Binding a mixed hydrophobic and polar site on an ABC transporter ATP-binding protein

This site asked a binder to cover exposed phenylalanine, leucine and valine side chains while accommodating the arginines and loop backbone lying between them. Burying greasy surface is generally favorable, but burying a polar group without a partner is costly. The target was an ABC transporter ATP-binding protein from the Terrabacteria group, and the binder was a 73-residue helical minibinder. All structures and binding outcomes here were predictions from modeled complexes, not measurements.

Target sequence: MSIELVNVSKAFGETQVLRGLSERFAQGEAVCVMGRSGLGKTTLARIVMGLEKPDAGAVRGAKGKRFAAAFQEDRLVERLSAQGNLRFACGAALDEPRMAEAFAAVGLTPQDVEKPVGELSGGQRRRVALLRALMAPADVVVLDEPFKGLDEAARQAAAAYVRRMQAGRTLLCITHEEGDAALLGARVFRLPEAAEQQEGR

Starting binder: MKERIERYQRELDELLRENDDEEFIEVIREIVREYSKEDALEILQPLFALPRSQFLDDKHWKELEDIIVNLLQ

This is the structural model for those sequences.
């Protein structure tokens, strides 16, 4: 049910990123992962999803779970529209009214969603990737800086939509914005720096 | 069809975990060769949403993109 990290360590070359980290994410919980190390937060998320192997320790409770994610630099099918990308990713469960509601929630206009995503700004593409993650079938949704670059009104609207679409699933949200946790109804997990993890801090 | 999708998901998942992007694309090409466009799309749809697909190198992402676009035509 829960996903648990047990004494997880990870290094890339000489850079220790996680050092003996233990943490538990309860099923259905919304958690904002905060901390100064961007690589540490992203590595934690990748290890939870099984996309990165820890050097030591274990991840428990993740086997058999379906993950969906929005990364900071997501790949979309550039020659398909935003609508095309969502339809392909989400299949028959995604109907036209649901797509229209989703696009509006993240501030994409009808004109934006009809053209190939290769013609969209990076911020617009990131919003499409966010919707893809939210609407795909999954038990756990992982969002990496999903509201970065949005003005306050857009951020609040997107966060409200994320909270609604969580729908009892586990949500792991990487952010450096203190207010995001409140908007999502999420608890804050502050990831310590790797040196602090080992030196007792 | 669900059993088939799950079998392919396990196989493709393993290839991505092992950073075997070339074989990952080859399995997808086999799916496209072995099934109708409709069936191939059904098998591949869940894979596009999976986080693991985001870690293909640029060459193999481009190949996947071409395959998807061709199937949708």
């Amino acid at each position: 049910m829960s996903i648990e990290l047990v004494n997880v360590s990870k290094a890339f070359g000489e850079t220790q990123v996680l050092r003996g980290l233990s943490e538990r994410f309860a099923q259905g919980e919304a958690v904002c992962v905060m901390g100064r190390s961007g690589l540490g937060k992203t590595t934690l998320a990748r290890i939870v999803m099984g996309l990165e192997k820890p050097d030591a320790g274990a991840v428990r409770g993740a086997k058999g779970k379906r993950f969906a994610a929005a990364f900071q630099e997501d790949r979309l099918v550039e020659r398909l529209s935003a609508q095309g990308n969502l339809r392909f990713a989400c299949g028959a469960a995604l109907d036209e009214p649901r797509m229209a509601e989703a696009f509006a929630a993240v501030g994409l206009t009808p004109q934006d969603v009809e053209k190939p995503v290769g013609e969209l700004s990076g911020g617009q593409r990131r919003r499409v990737a966010l919707l893809r993650a939210l609407m795909a079938p999954a038990d756990v949704v992982v969002l990496d800086e999903p509201f970065k670059g949005l003005d306050e009104a857009a951020r609040q609207a997107a966060a409200a939509y994320v909270r609604r679409m969580q729908a009892g699933r586990t949500l792991l949200c990487i952010t450096h914005e203190e207010g995001d946790a409140a908007l999502l109804g999420a608890r804050v997990f502050r990831l310590p720096e790797a040196a602090e993890q080992q030196e007792g801090r | 069809m669900k059993e088939r999708i799950e079998r392919y998901q396990r196989e493709l998942d393993e290839l991505l975990r092992e950073n075997d992007d070339e074989e990952f694309i080859e399995v997808i090409r086999e799916i496209v060769r072995e099934y109708s466009k409709e069936d191939a799309l059904e098998i591949l749809q869940p894979l596009f949403a999976l986080p693991r697909s985001q870690f293909l190198d640029d060459k193999h992402w481009k190949e996947l993109e071409d395959i998807i676009v061709n199937l949708l035509q």

At the start, the binder's third helix lay against target Phe88, its fourth covered target Leu51 and Phe71, and its fifth followed the target loop from Arg75 to Leu80. Each trial was made from, and compared with, the best design so far.

The short version for W61K+E65W: likely far worse binding. Binder Trp61 had rested against target Arg75, while binder Glu65 touched target Val77 and hydrogen-bonded to the Glu78 backbone. The variant could not be placed reliably on the target, so there were no new contacts to interpret, and neither mutation could be blamed alone.

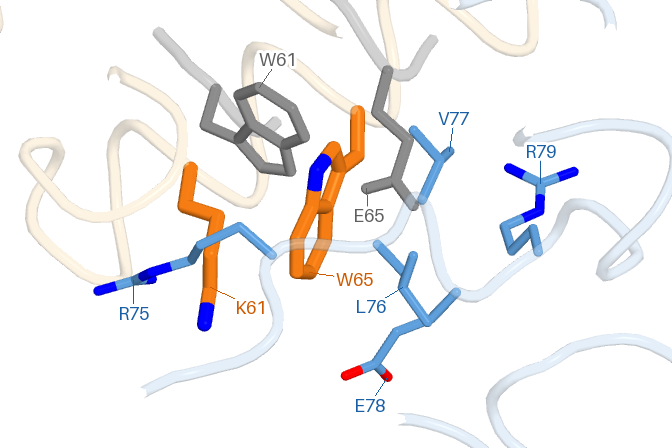
W61K+E65W beside target Arg75 through Arg79, with old side chains in gray, new ones in orange and target residues in blue. Here and below, any dashes link polar atoms that lie close in one sampled model; only those that persist from model to model count as bonds in the text.

Applied to the starting binder, E65S was predicted to benefit binding, and it was carried forward. Serine kept the contact with target Val77 but gave up the bond to Glu78. Binder Trp61 gained a hydrogen bond to the target's Leu76 backbone, and binder Gln54 rearranged its bonding with target Arg75 and reached the Ala69 backbone. The smaller side chain may have let its neighbors settle more comfortably.

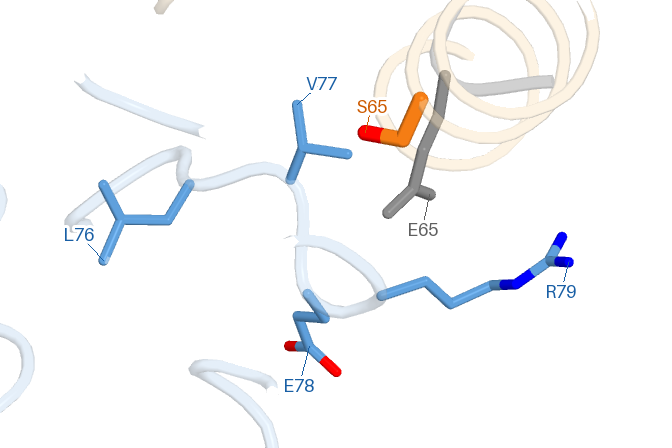
E65S beside target Leu76, Val77, Glu78 and Arg79.

Q45A+W61F seemed to diminish predicted affinity. In the best design so far, binder Gln45 hydrogen-bonded to the backbone of target Phe88 and Ala89, whereas alanine only touched Phe88. Phenylalanine at binder position 61 still covered target Arg75 and Leu76, but lacked the indole NH needed to bond to Leu76. Either loss could have mattered.

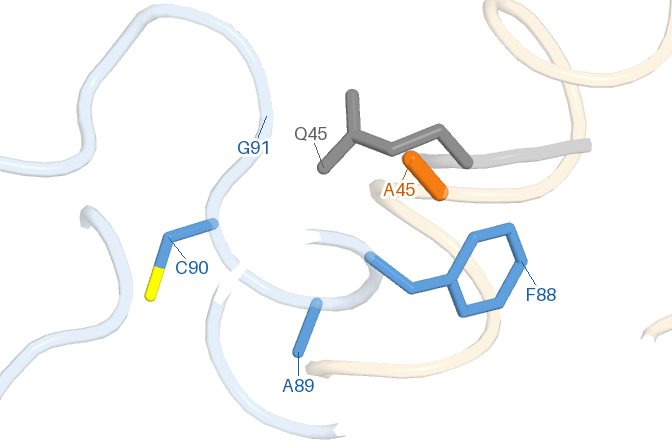
Q45A beside target Phe88 through Gly91.

For Q45T+D58Y, the short version was likely worse binding. Threonine, shorter than glutamine, only grazed target Phe88, Ala89 and Gly91, and tyrosine replaced binder Asp58's salt bridge to target Arg75 with a glancing contact. Binder Leu41 also lost touch with target Phe88. This trial could not separate the two mutations.

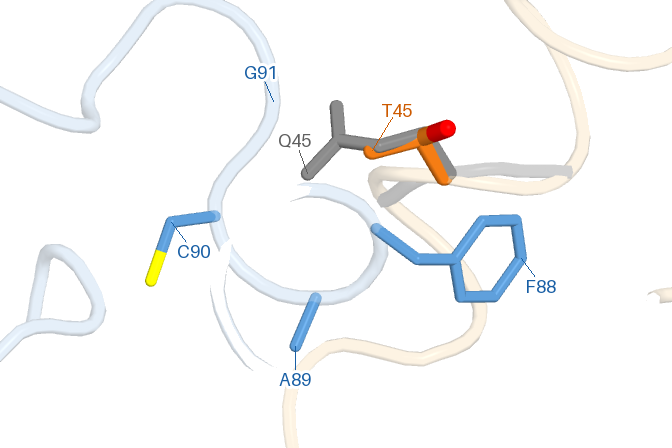
Q45T with target Phe88, Ala89, Cys90 and Gly91.

F55L was predicted to be beneficial for binding, and it joined E65S in the best design so far. Binder Phe55 had lain against target Arg46, Leu51 and Phe71, and leucine retained the latter two. No new contact explained the gain, though a smaller aliphatic side chain may have fitted this hydrophobic patch more easily than a rigid ring.

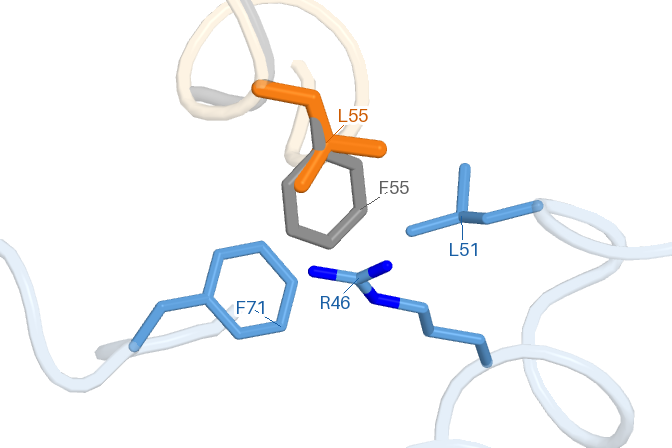
F55L among target Arg46, Leu51 and Phe71.

F48M+R52M appeared to lower the computed affinity. At binder position 48, methionine kept target Val77 and Phe88 and gained a backbone hydrogen bond to Arg132, but lost Ala89. At binder position 52, it stayed against target Leu51 without arginine's bond to the Gly50 backbone. Binder Gln45 and Gln54 also lost bonds to the target backbone, suggesting a disturbance beyond the mutated sites.

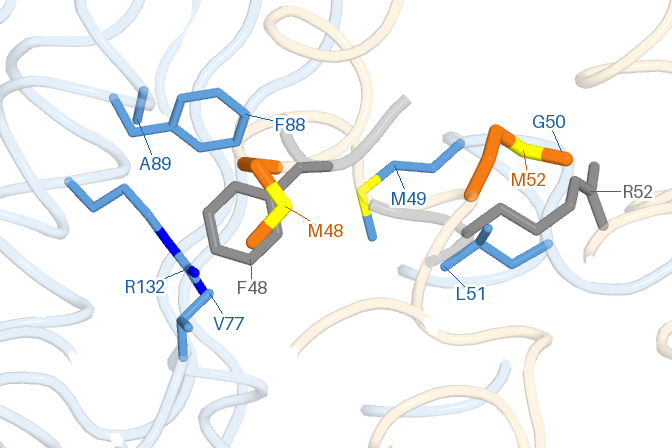
F48M+R52M with target Gly50, Leu51, Val77, Phe88, Ala89 and Arg132.

The short version for W61F+S65E: likely much worse binding. The restored binder Glu65 bonded to the target's Glu78 backbone again, but binder Phe61 touched only target Arg75, losing both the packing and the hydrogen bond that tryptophan had made with Leu76. New backbone bonds elsewhere, to target Cys90 and Ala69, apparently did not compensate.

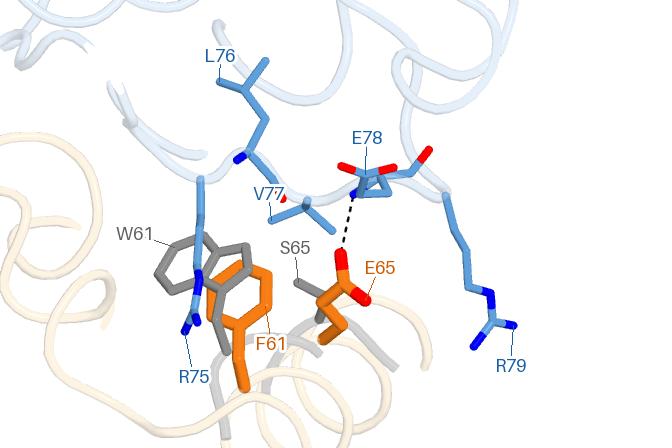
W61F+S65E along target Arg75 through Arg79.

Applied to this binder, A49S was predicted to be neutral for binding, and it was not kept. Binder Ala49 had only brushed target Ala89, and serine hydrogen-bonded to that residue's backbone. A hydroxyl must give up bonds to water to make such a contact, so the exchange may have been about even.

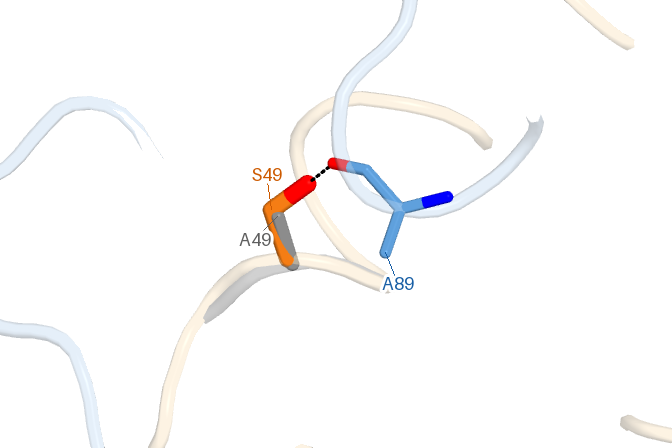
A49S beside target Ala89.

D66Q seemed to leave modeled affinity intact, and the binder retained Asp66. Its salt bridge to target Arg79 became a hydrogen bond from glutamine. A neutral polar partner apparently served this arginine about as well as a charged one.

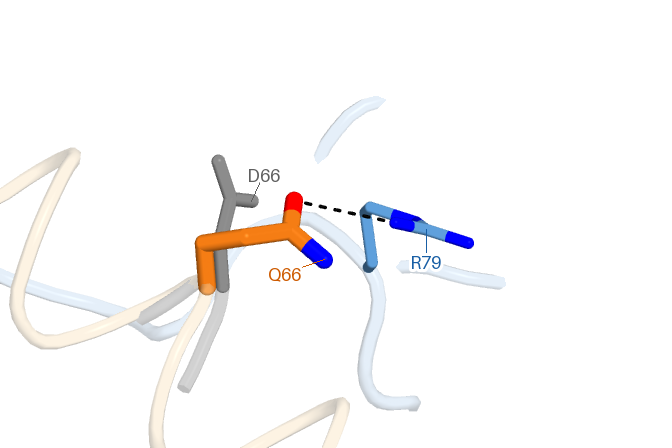
D66Q beside target Arg79.

In short, R52M alone meant likely worse binding. Binder Arg52 had leaned on target Leu51 and bonded to the Gly50 backbone, while methionine scarcely reached Leu51. Binder Gln54 also lost its bonds to target Ala69 and Arg75. Methionine seemed to keep much of arginine's bulk without its polar anchor, so the earlier F48M+R52M result did not establish a penalty for F48M.

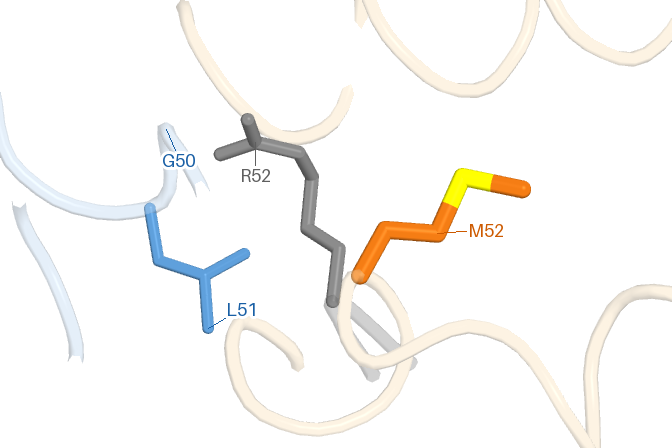
R52M beside target Gly50 and Leu51.

R52S+W61F was predicted to be detrimental to binding. Serine lost the bond to target Gly50 and most of the contact with Leu51. Phenylalanine stayed against target Arg75 and Leu76 without tryptophan's hydrogen bond, and binder Leu55 came away from target Phe71. Both mutations removed bonds to target backbone, leaving their shares of the cost unclear.

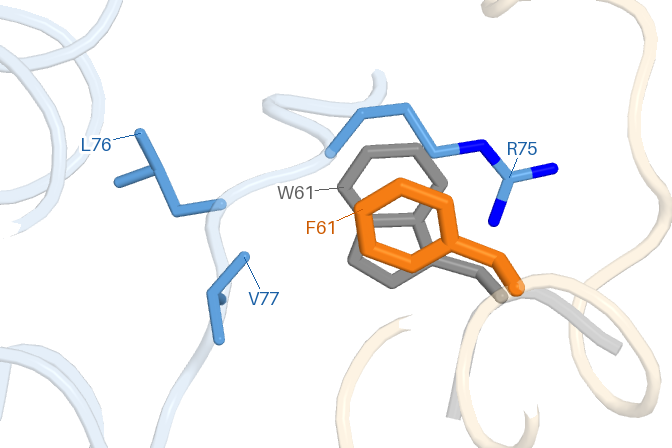
W61F with target Arg75, Leu76 and Val77.

S65E by itself seemed to diminish predicted affinity. Glutamate made more contact than serine, touching target Glu78 as well as Val77 and bonding to the Glu78 and Arg79 backbone. However, binder Trp61 lost its bond to target Leu76, and binder Val69 left target Leu80, so glutamate probably gained at its neighbors' expense. The larger drop with W61F+S65E, on the same parent, implied that tryptophan offered something beyond its hydrogen bond, perhaps broader packing.

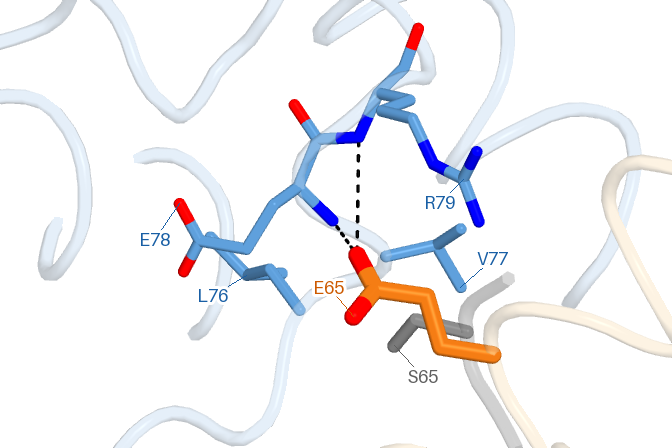
S65E with target Leu76 through Arg79.

The short version for L16V+R52A: likely better binding, and both mutations were carried forward. Alanine gave up binder Arg52's bond to target Gly50 and hardly met Leu51. Binder Val16, however, now sat against target Leu51, whereas leucine had made no consistent contact. Nearby in the first helix, binder Asp13 and Arg17 also reached target Leu51, with Arg17 touching target Glu52 too. Removing the long side chain may have made room for this helix, but neither mutation was tried alone.

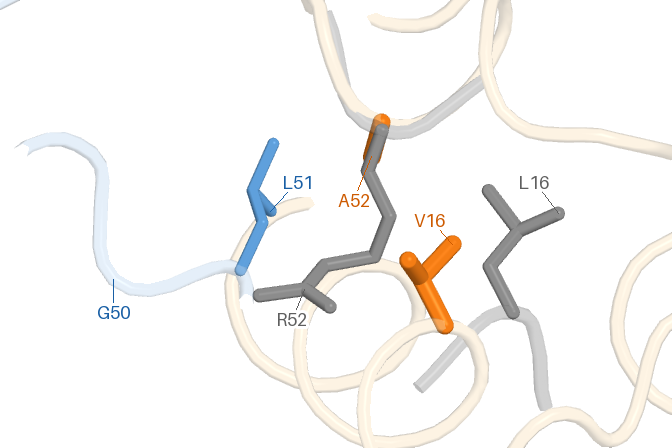
L16V+R52A beside target Gly50 and Leu51.

Applied to this updated binder, Q45L was predicted to hurt binding. Leucine still touched target Phe88, but lost Gly91 and could not replace glutamine's bonds to the Phe88 and Ala89 backbone. Binder Leu41 also lost target Phe88. Despite the aromatic neighbor, this spot at the end of a target helix seemed to call for a polar tip.

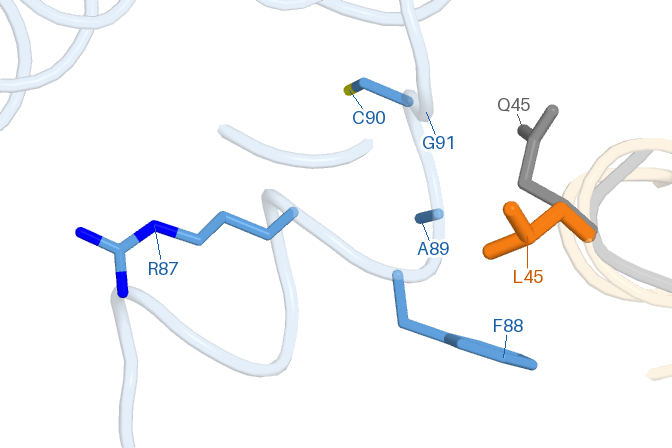
Q45L with target Arg87 through Gly91.

Q54Y seemed to cut modeled affinity sharply. Like binder Gln54, tyrosine bonded to the target's Ala69 backbone and touched Phe71 and Arg75. It added packing against target Ala69 and a hydrogen bond to Arg132, but its own backbone no longer bonded to Arg75. Binder Asp13, Arg17 and Pro51 lost contact with target Leu51, Glu52 and Ala68, respectively. The bulky ring may have shifted the binder out of its seat.

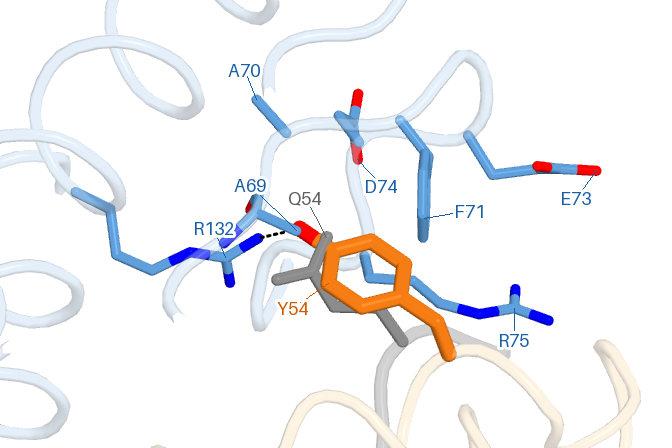
Q54Y among target Ala69, Phe71, Arg75 and Arg132.

For D58Q, the short version was likely no change in binding, so the binder kept Asp58. Aspartate formed a salt bridge with target Arg75 but also sat near the target's negatively charged Glu73. Glutamine only skimmed Arg75, and removing an attraction and a repulsion together may have roughly canceled out.

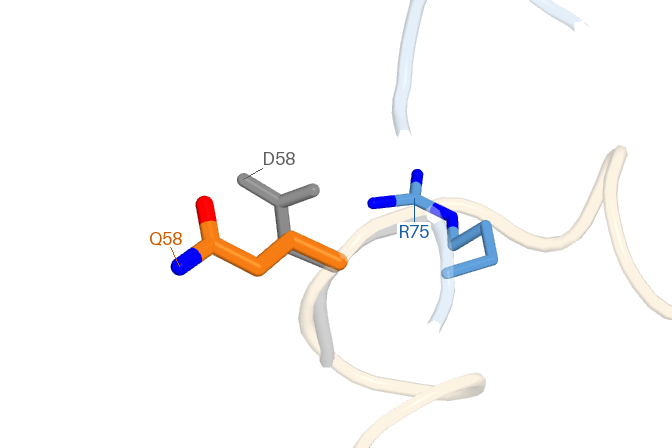
D58Q beside target Arg75.

Q45W was predicted to be detrimental to binding the target. Tryptophan covered target Phe88 and Gly91 but made none of glutamine's bonds to the backbone there, and binder Arg17 lost target Glu52. As with leucine, hydrophobic surface appeared to be a poor substitute for a well-placed amide.

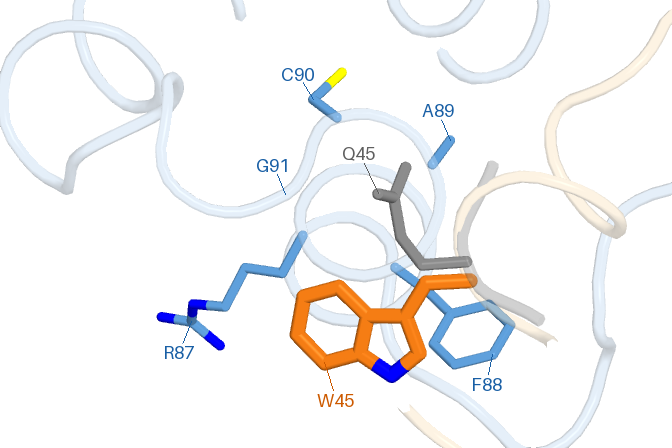
Q45W with target Arg87 through Gly91.

The best design overall carried L16V+R52A+F55L+E65S. It was predicted to bind far better than the starting binder, and its interface was modeled with confidence.

Final binder: MKERIERYQRELDELVRENDDEEFIEVIREIVREYSKEDALEILQPLFALPASQLLDDKHWKELSDIIVNLLQ

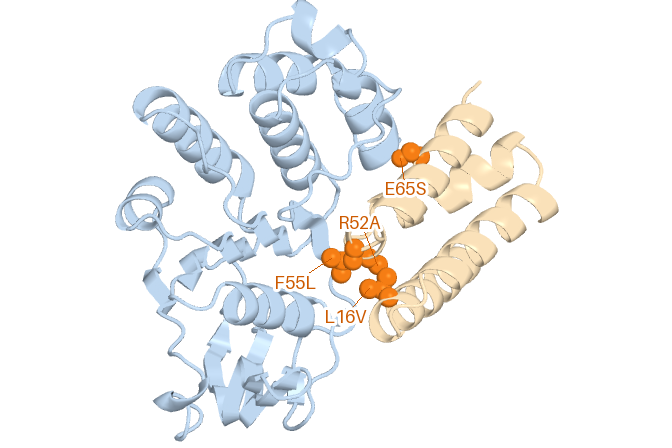
The whole final complex, with the target in pale blue, the binder in pale orange and the side chains changed by L16V+R52A+F55L+E65S as orange spheres.

Taken together, the predictions favored a binder that combined hydrophobic cover with hydrogen bonds to the target's backbone. Binder Leu41, Phe48, Ile68 and Leu72 surrounded target Phe88, while binder Pro51 and Leu55 covered the patch around target Phe71. Of these, only position 55 was varied alone, with leucine preferred over phenylalanine. Key backbone bonds came from binder Gln45, Gln54 and Trp61. Small serine suited binder position 65, and the binder's Val16 and Ala52 were favored as a pair near target Leu51. Negative charge at binder positions 58 and 66 looked dispensable when removed singly. The predictions argued against hydrophobic replacements at binder position 45, methionine at 52, tyrosine at 54, glutamate at 65 and, on the evidence of paired mutations, giving up tryptophan at 61.